Recognition of a FeoA family protein by an antibody Fv

The target was a FeoA family protein: MTDSLRTCPLGVEIEICKVDLTLRNRFRLNELGFREHERMRVIQKAGFGGRVVAHGSERIALDGATAKRILVEVR

The starting Fv, numbered sequentially along each chain, was: VH: EVQLVESGGGVVQPGGSLRLSCVASGFTFSLYGMNWVRQAPGKGLEWVAFVWGGGSRKYYAESVRGRFTISRDDSKNTVFLQMDSLRPEDTAIYYCAKYEGVSPGFYGVGPFDHWGQGTLVTVSS VL: QSALTQPASVSGSPGQSITISCTGTSSDVENFNFVSWYRQHPGEAPKAIIFDVSKRPSGISNRFSGSKFGNTASLTISGLQAEDEADYYCAALGDDTFALFGGGTKVTVL

Predicted complex (target, then binder):
């Protein structure tokens, strides 16, 4: 089952499957830890369909358009 | 030191237009999203608009959607608010503001840590 | 978007502690992990005093503290001083905004 950060349930652990964004944006997101096989948790909704993601001790906000391009599997 | 300086406010009749500017310094402007927040006289704060670093995405409060346009010129460290079809309820001090955000600051959920002094817009007949 | 609910005013004597509440709807509970608070003295721009519910920016006195429970955030000012007389606003993430502000609370030092 393939979800995105925009569609997966809050509070569950997910694994990044694909960052379907342009190379420039993908590079920046990779630096923040959005890489294939990384595990994260979506902890809160943000404005305009956005999501706040917890990765280790870090919290990163994504707008809805970006979040829907990051494909995940629920674990 | 981060500084934000707004300009372009004034008195205009209902239906009129104004263009606000906010010149920024003291940080890598192109990496940060910029906001406009307004405060009607004697009232509270209301978020108005946001533009991503680099300008690729823009968001608006419902109260101004279709009438206001946010934009930026990263070569001049300037964010703009084009206000069209102005109404008396748009009368407010308009602040530009920067998120402190999560580093590297592309997106943020932190406070509006730096604000300009504001520029007054009065919409009156 | 409705403003978050804050009391219109709170007062206290010098040295006392006061608490300002900030309440959202039940649908706003998911947004309360990133509540921030702003102080605004008359004629000045707002200044952030609390972010992420309970964290203080550098330079903000430890007399200011924040907490949350459910859909309510609280700002506590201990050791109240004359300079604390100002308007205080909470903000949270909202569905159709990047900042949903409370209506503001005027703090008066008696």
């Amino acid at each position: 089952m393939t979800d995105s950060l925009r569609t997966c349930p809050l509070g569950v652990e997910i694994e990044i499957c694909k960052v379907d964004l342009t190379l420039r944006n993908r590079f920046r997101l990779n630096e923040l830890g959005f890489r294939e096989h990384e595990r994260m948790r979506v902890i809160q909704k943000a404005g305009f369909g956005g999501r706040v993601v917890a990765h280790g001790s870090e919290r990163i906000a994504l707008d809805g358009a970006t979040a829907k391009r990051i494909l995940v599997e629920v674990r | 030191e981060v500084q934000l300086v707004e300009s372009g406010g004034g008195v205009v009749q209902p239906g009129g237009s104004l263009r606000l500017s906010c010149v920024a310094s003291g940080f890598t402007f192109s990496l940060y999203g910029m906001n406009w927040v307004r405060q009607a006289p004697g009232k509270g704060l209301e978020w108005v608009a946001f533009v991503w670093g680099g300008g690729s995405r823009k968001y608006y409060a419902e109260s101004v959607r279709g009438r206001f346009t946010i934009s930026r010129d990263d070569s001049k460290n300037t964010v703009f608010l084009q206000m069209d079809s102005l109404r008396p309820e748009d009368t407010a001090i308009y602040y530009c503001a920067k998120y402190e955000g999560v580093s590297p600051g592309f997106y943020g959920v932190g406070p509006f840590d730096h604000w300009g002094q504001g520029t007054l817009v009065t919409v009156s007949s | 978007q409705s403003a978050l609910t804050q009391p219109a005013s709170v007062s206290g004597s010098p040295g006392q502690s006061i608490t300002i509440s900030c309440t959202g709807t039940s649908s706003d509970v998911e947004n309360f992990n990133f509540v921030s608070w702003y102080r605004q003295h008359p004629g000045e721009a707002p200044k952030a005093i609390i972010f992420d519910v309970s964290k203080r920016p550098s330079g903000i006195s430890n007399r200011f503290s924040g907490s949350k429970f459910g859909n309510t955030a609280s700002l506590t000012i201990s050791g109240l001083q004359a300079e604390d007389e100002a308007d205080y606003y909470c903000a949270a993430l909202g569905d159709d905004t990047f900042a949903l502000f409370g209506g503001g609370t005027k703090v008066t030092v008696l």

All structures and binding outcomes here were computer predictions, and none was measured.

Predicted affinity for the variant combining heavy V102I and F106G with light F34W went down. Neither heavy residue had made steady contact, whereas light F34 had nestled against target I43, Q44, V52 and R59. A bulkier ring may have crowded that patch, but no reliable pose emerged to show it.

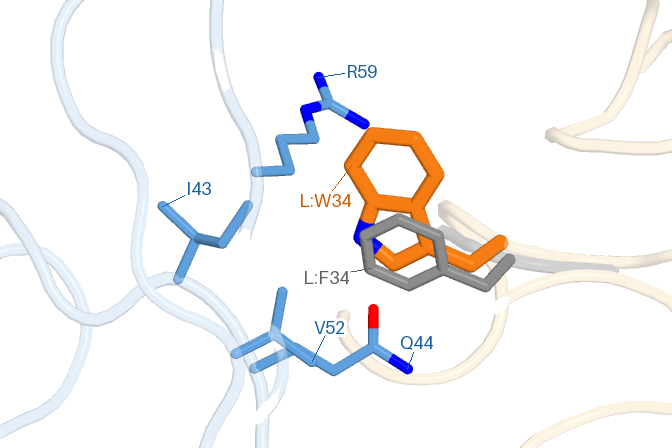
Light F34W, laid onto the earlier pose, by target I43, Q44, V52 and R59, with the old side chain gray, the new orange and the target blue. In every panel, a dashed line is a polar contact in that particular model; the text follows the consensus of the predictions, so the two can differ.

Modelling placed heavy V109P below the baseline, still the starting design. Valine had rested on target V52, and with proline the Fv could not be placed confidently. Proline restricts the backbone, which this version of heavy CDR-H3 may have tolerated poorly.

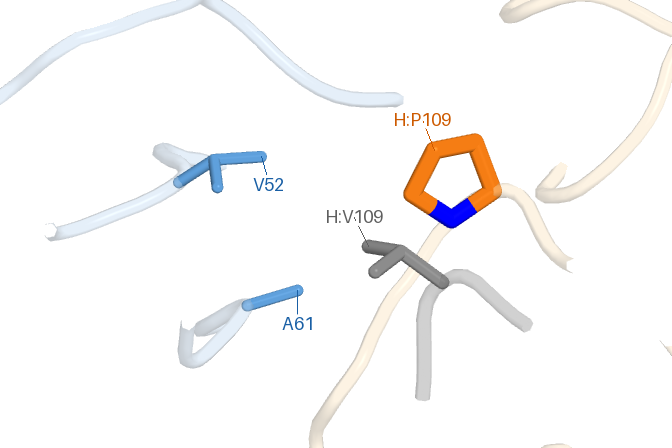
Heavy V109P near target V52 and A61.

Heavy F106E with light N33H and L93S was flagged as probably looser than the baseline. Light N33 had hydrogen-bonded to target Q44, and light L93 had leaned on target A46. The new pose was uncertain, though either light edit could have disturbed those contacts.

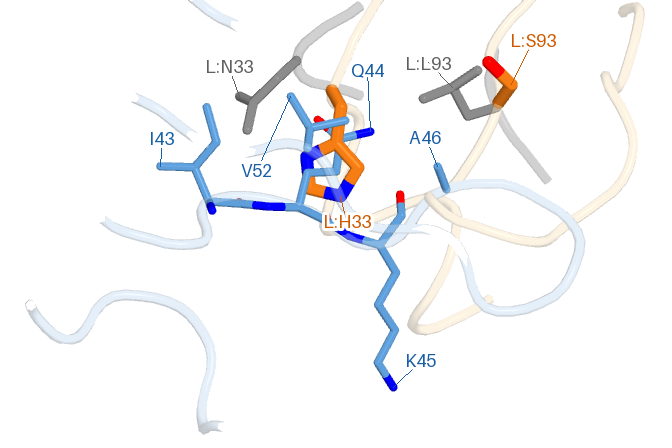
Light N33H and L93S, laid onto the earlier pose, near target Q44 and A46.

Given light N33D, D96N and F98P, the binder was expected to bind worse. These edits replaced the amide bonded to target Q44 and the ring covering target G47 and F48. No dependable pose remained, and no single edit could be blamed.

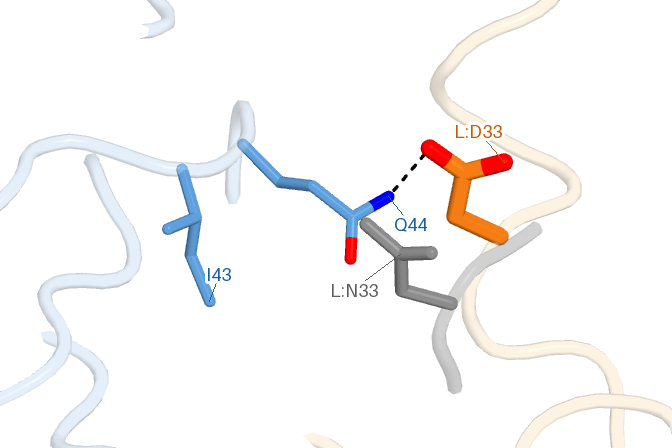
Light N33D beside target I43 and Q44.

The outcome of heavy Y59H with light E30K, F34D and G94S was a predicted loss of binding. All four positions had engaged the target, and the variant found no convincing pose. Aspartate seemed especially ill suited to the nonpolar target I43 and V52, which light F34 had covered.

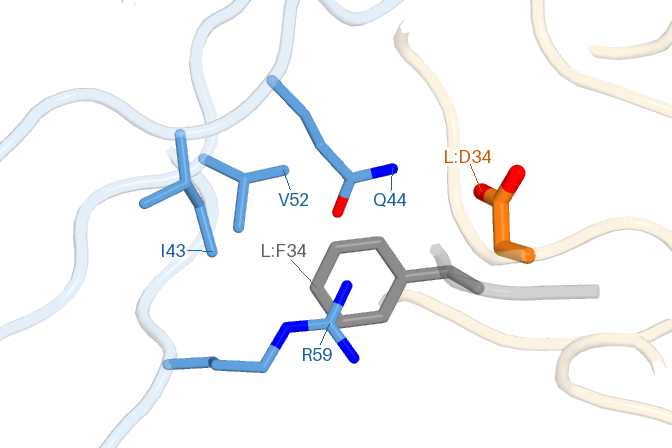
Light F34D among target I43, Q44, V52 and R59.

For heavy G54E, V102E and G108D, computed affinity improved, and this variant became the baseline. None of these positions had made steady contact. Now heavy E54 formed a salt bridge with target R24, heavy D108 grazed target A61, and heavy E102 remained free, while heavy F106 settled on target T66. Charge pairing plausibly helped, though no edit was tested alone.

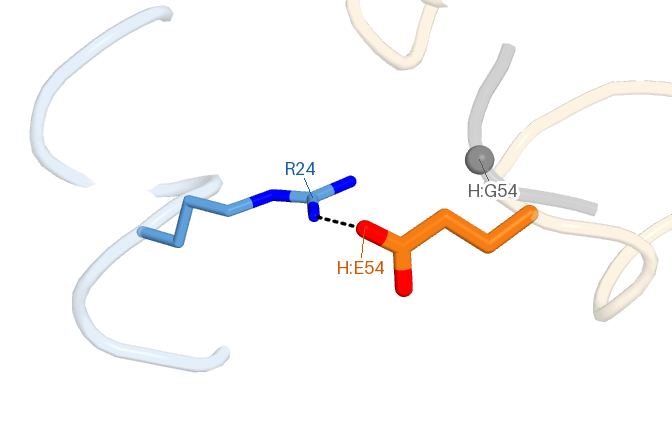
Heavy G54E beside target R24.

Predicted affinity for heavy D108E with light E30V, N31A and D52G fell. Light E30's contact with target L10 and backbone hydrogen bond to target Q44 disappeared, as did light D52's salt bridge to target R59. The pose shifted, and new heavy CDR-H3 contacts with target N25, I60 and D63 apparently did not compensate.

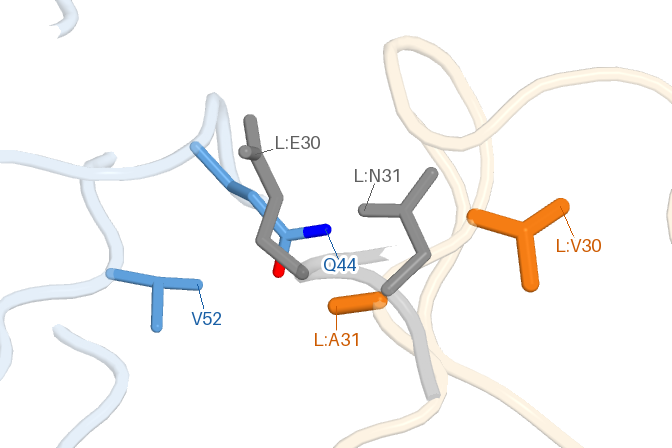
Light E30V and N31A near target Q44 and V52, with the old binder laid onto the new pose.

Modelling put heavy P104I and V109P with light D95E and D96N above the baseline, and all four were kept. Heavy I104 lay against target R28, replacing a backbone hydrogen bond, and heavy P109 rested on target A61. The light edits preserved their contacts with target F48.

Nearby, heavy E102 gained a salt bridge to target R28, and heavy W52 and G105 gained hydrogen bonds to target D63 and T66 respectively, although some other contacts lapsed. The proline that had hurt alone was evidently tolerated in this altered loop.

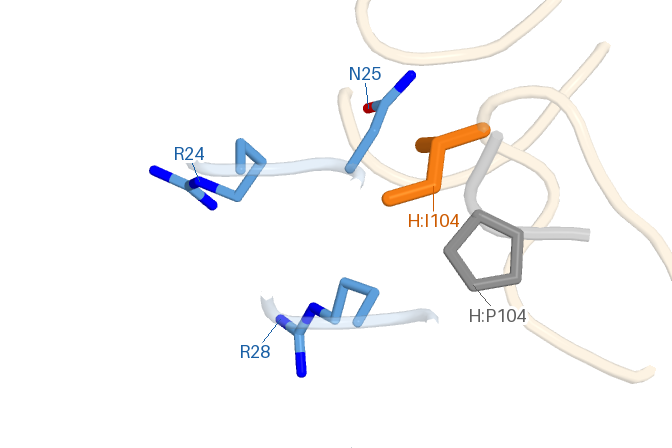
Heavy P104I near target R24, N25 and R28.

Heavy M34I registered as probably tighter and joined the baseline. Neither side chain at this CDR-H1 position touched the target steadily. Elsewhere, light E95 gained a salt bridge to target K45, and light N31 eased away from target Q44. The effect was presumably indirect, by a route the contacts did not reveal.

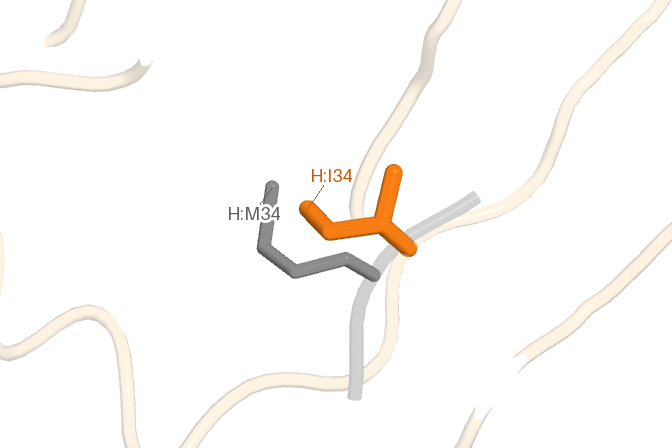
Heavy M34I, with no target residue close enough to draw.

With heavy Y59A, the binder was expected to bind far worse. The CDR-H2 tyrosine had lain against target F48 and D63 and hydrogen-bonded to the latter. Alanine offered neither ring nor hydroxyl, and no credible pose survived, suggesting that this tyrosine anchored the interface.

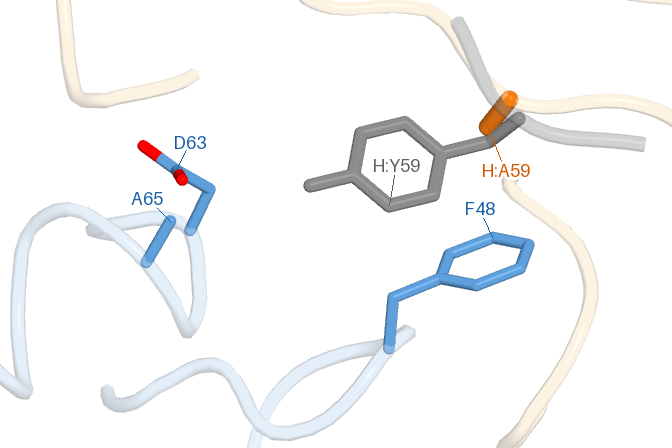
Heavy Y59A near target F48, D63 and A65.

The result of heavy Y59S and G105F with light N31G and F98Q was a large predicted loss of binding. Two rings around target F48 were removed, and a bulky side chain was added where heavy G105's backbone had bonded to target T66. Either change might explain why the pose became uncertain.

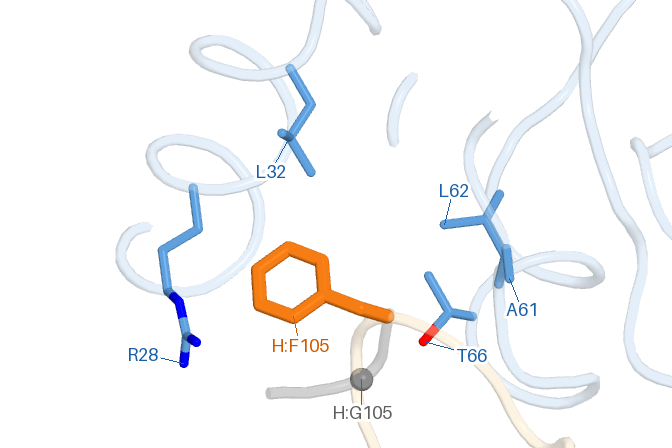
Heavy G105F among target R28, L32, L62 and T66.

For light L93N, modelled affinity declined sharply. Leucine and asparagine alike only brushed target Q44, K45 and V52. However, light G94 lost its backbone hydrogen bond with target G47, and light E95 its salt bridge with target K45. The leucine probably held CDR-L3 in shape for its neighbours.

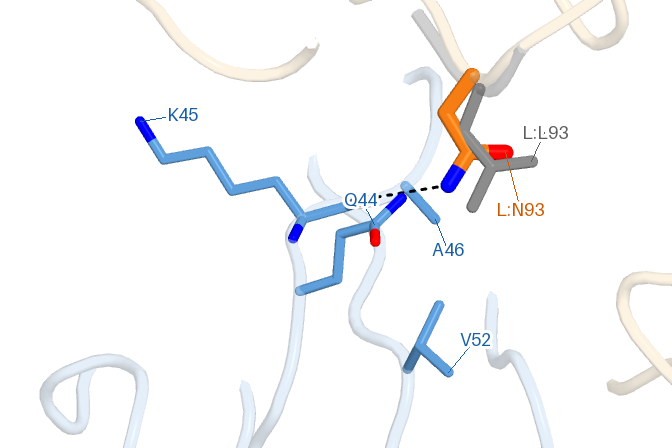
Light L93N near target Q44, K45, A46 and V52.

Predicted affinity for heavy R57L and D108W with light F34Y dropped steeply. The heavy edits removed salt bridges to target D63 and R59 and a hydrogen bond to target T66, while heavy W52 lost its bond to target D63. Light Y34 still covered target Q44 and V52, but no longer I43 or R59. Stripping charged target residues of their partners likely contributed.

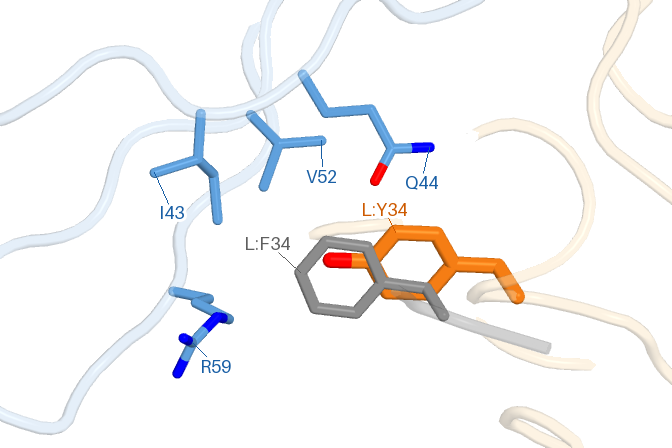
Light F34Y among target I43, Q44, V52 and R59.

Modelling ranked heavy L31F, Y59F and I104D with light G94V far below the baseline. Heavy F59 lacked the hydroxyl for bonding to target D63, and light V94 may have strained the backbone that had paired with target G47. Without a trustworthy pose, both explanations remained tentative.

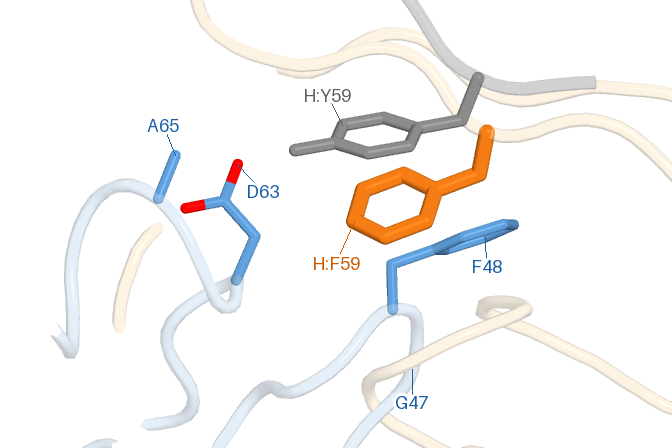
Heavy Y59F, laid onto the earlier pose, near target F48 and D63.

Heavy R57E with light N33D and E95A was flagged as probably much looser. The heavy edit put a negative charge near target D63, removing that salt bridge and the hydrogen bond to target T66. Light A95 kept its backbone bond to target F48 but could not pair with target K45. Light D33 traded target Q44 for a salt bridge with target R59, apparently too little in return.

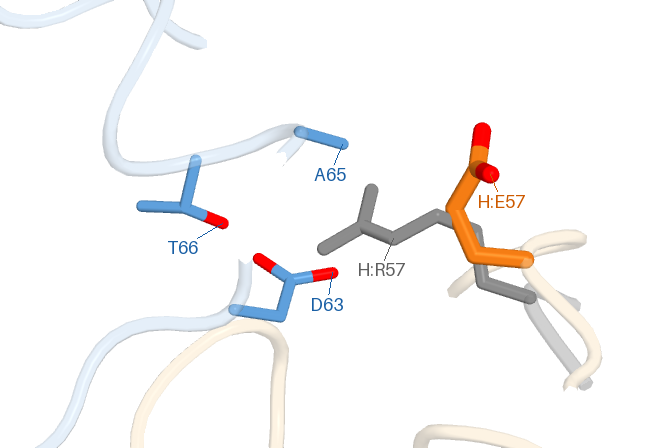
Heavy R57E near target D63, A65 and T66.

Given heavy Y59N and D108P with light N96Y, the binder was expected to bind much worse. Heavy N59 still met target F48 but lost D63, heavy P108 gave up the salt bridge to target R59, and light Y96 remained peripheral. Heavy W52 and R57 also lost hydrogen bonds, suggesting that the CDR-H2 contacts depended on one another.

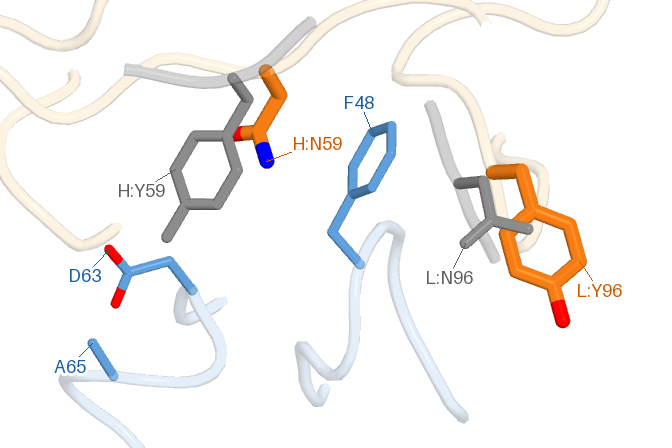
Heavy Y59N and light N96Y near target F48, D63 and A65.

The outcome of restoring valine through heavy P109V was no real change in predicted binding, so proline stayed. Valine kept the contacts with target R59 and A61, reached target V52 and I60, and made a backbone hydrogen bond with target R59. These extra contacts brought no evident benefit.

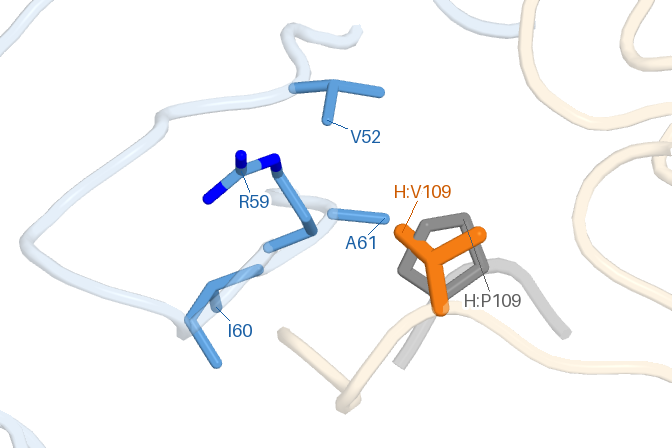
Heavy P109V among target V52, R59, I60 and A61.

For light D52E, computed affinity held about steady, and the baseline was retained. The longer acid lost the salt bridge to target R59, while heavy P109 gained contact with target I60. Heavy D108 also paired with that arginine, perhaps making the light chain's bridge dispensable.

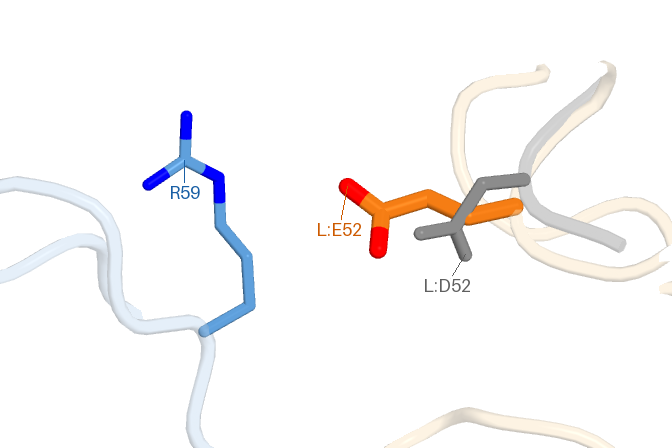
Light D52E beside target R59.

The best design, predicted to bind far better than the start and modelled with a confident interface, was: VH: EVQLVESGGGVVQPGGSLRLSCVASGFTFSLYGINWVRQAPGKGLEWVAFVWGEGSRKYYAESVRGRFTISRDDSKNTVFLQMDSLRPEDTAIYYCAKYEGESIGFYDPGPFDHWGQGTLVTVSS VL: QSALTQPASVSGSPGQSITISCTGTSSDVENFNFVSWYRQHPGEAPKAIIFDVSKRPSGISNRFSGSKFGNTASLTISGLQAEDEADYYCAALGENTFALFGGGTKVTVL

It carried heavy M34I, G54E, V102E, P104I, G108D and V109P, with light D95E and D96N.

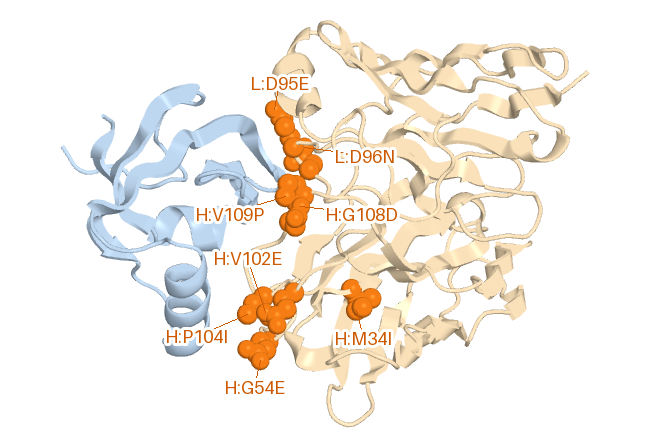
The final complex, with the target pale blue, the binder pale orange and the changed side chains as orange spheres.

The predictions favored an aromatic and polar cluster around target F48 and D63: tyrosine at heavy 59, supported by heavy W47, W52 and R57 and light F98. They also favored phenylalanine at light 34 over target I43 and V52, and leucine at light 93 beside the backbone bonds to target G47 and F48. Heavy F106 covered the nonpolar target L29, L32, I60 and L62.

The target's basic residues were best met by acids, with heavy E54, E102 and D108 facing target R24, R28 and R59, and light E95 facing target K45, although these edits arrived in groups. Isoleucine was preferred at heavy 34 despite making no steady contact. In the final setting, heavy 109 accepted proline or valine, and light 52 either acid. The clearest things to avoid were truncating heavy Y59 and putting asparagine at light 93, and every combination that replaced heavy R57, light F34 or light F98 was also predicted to bind worse.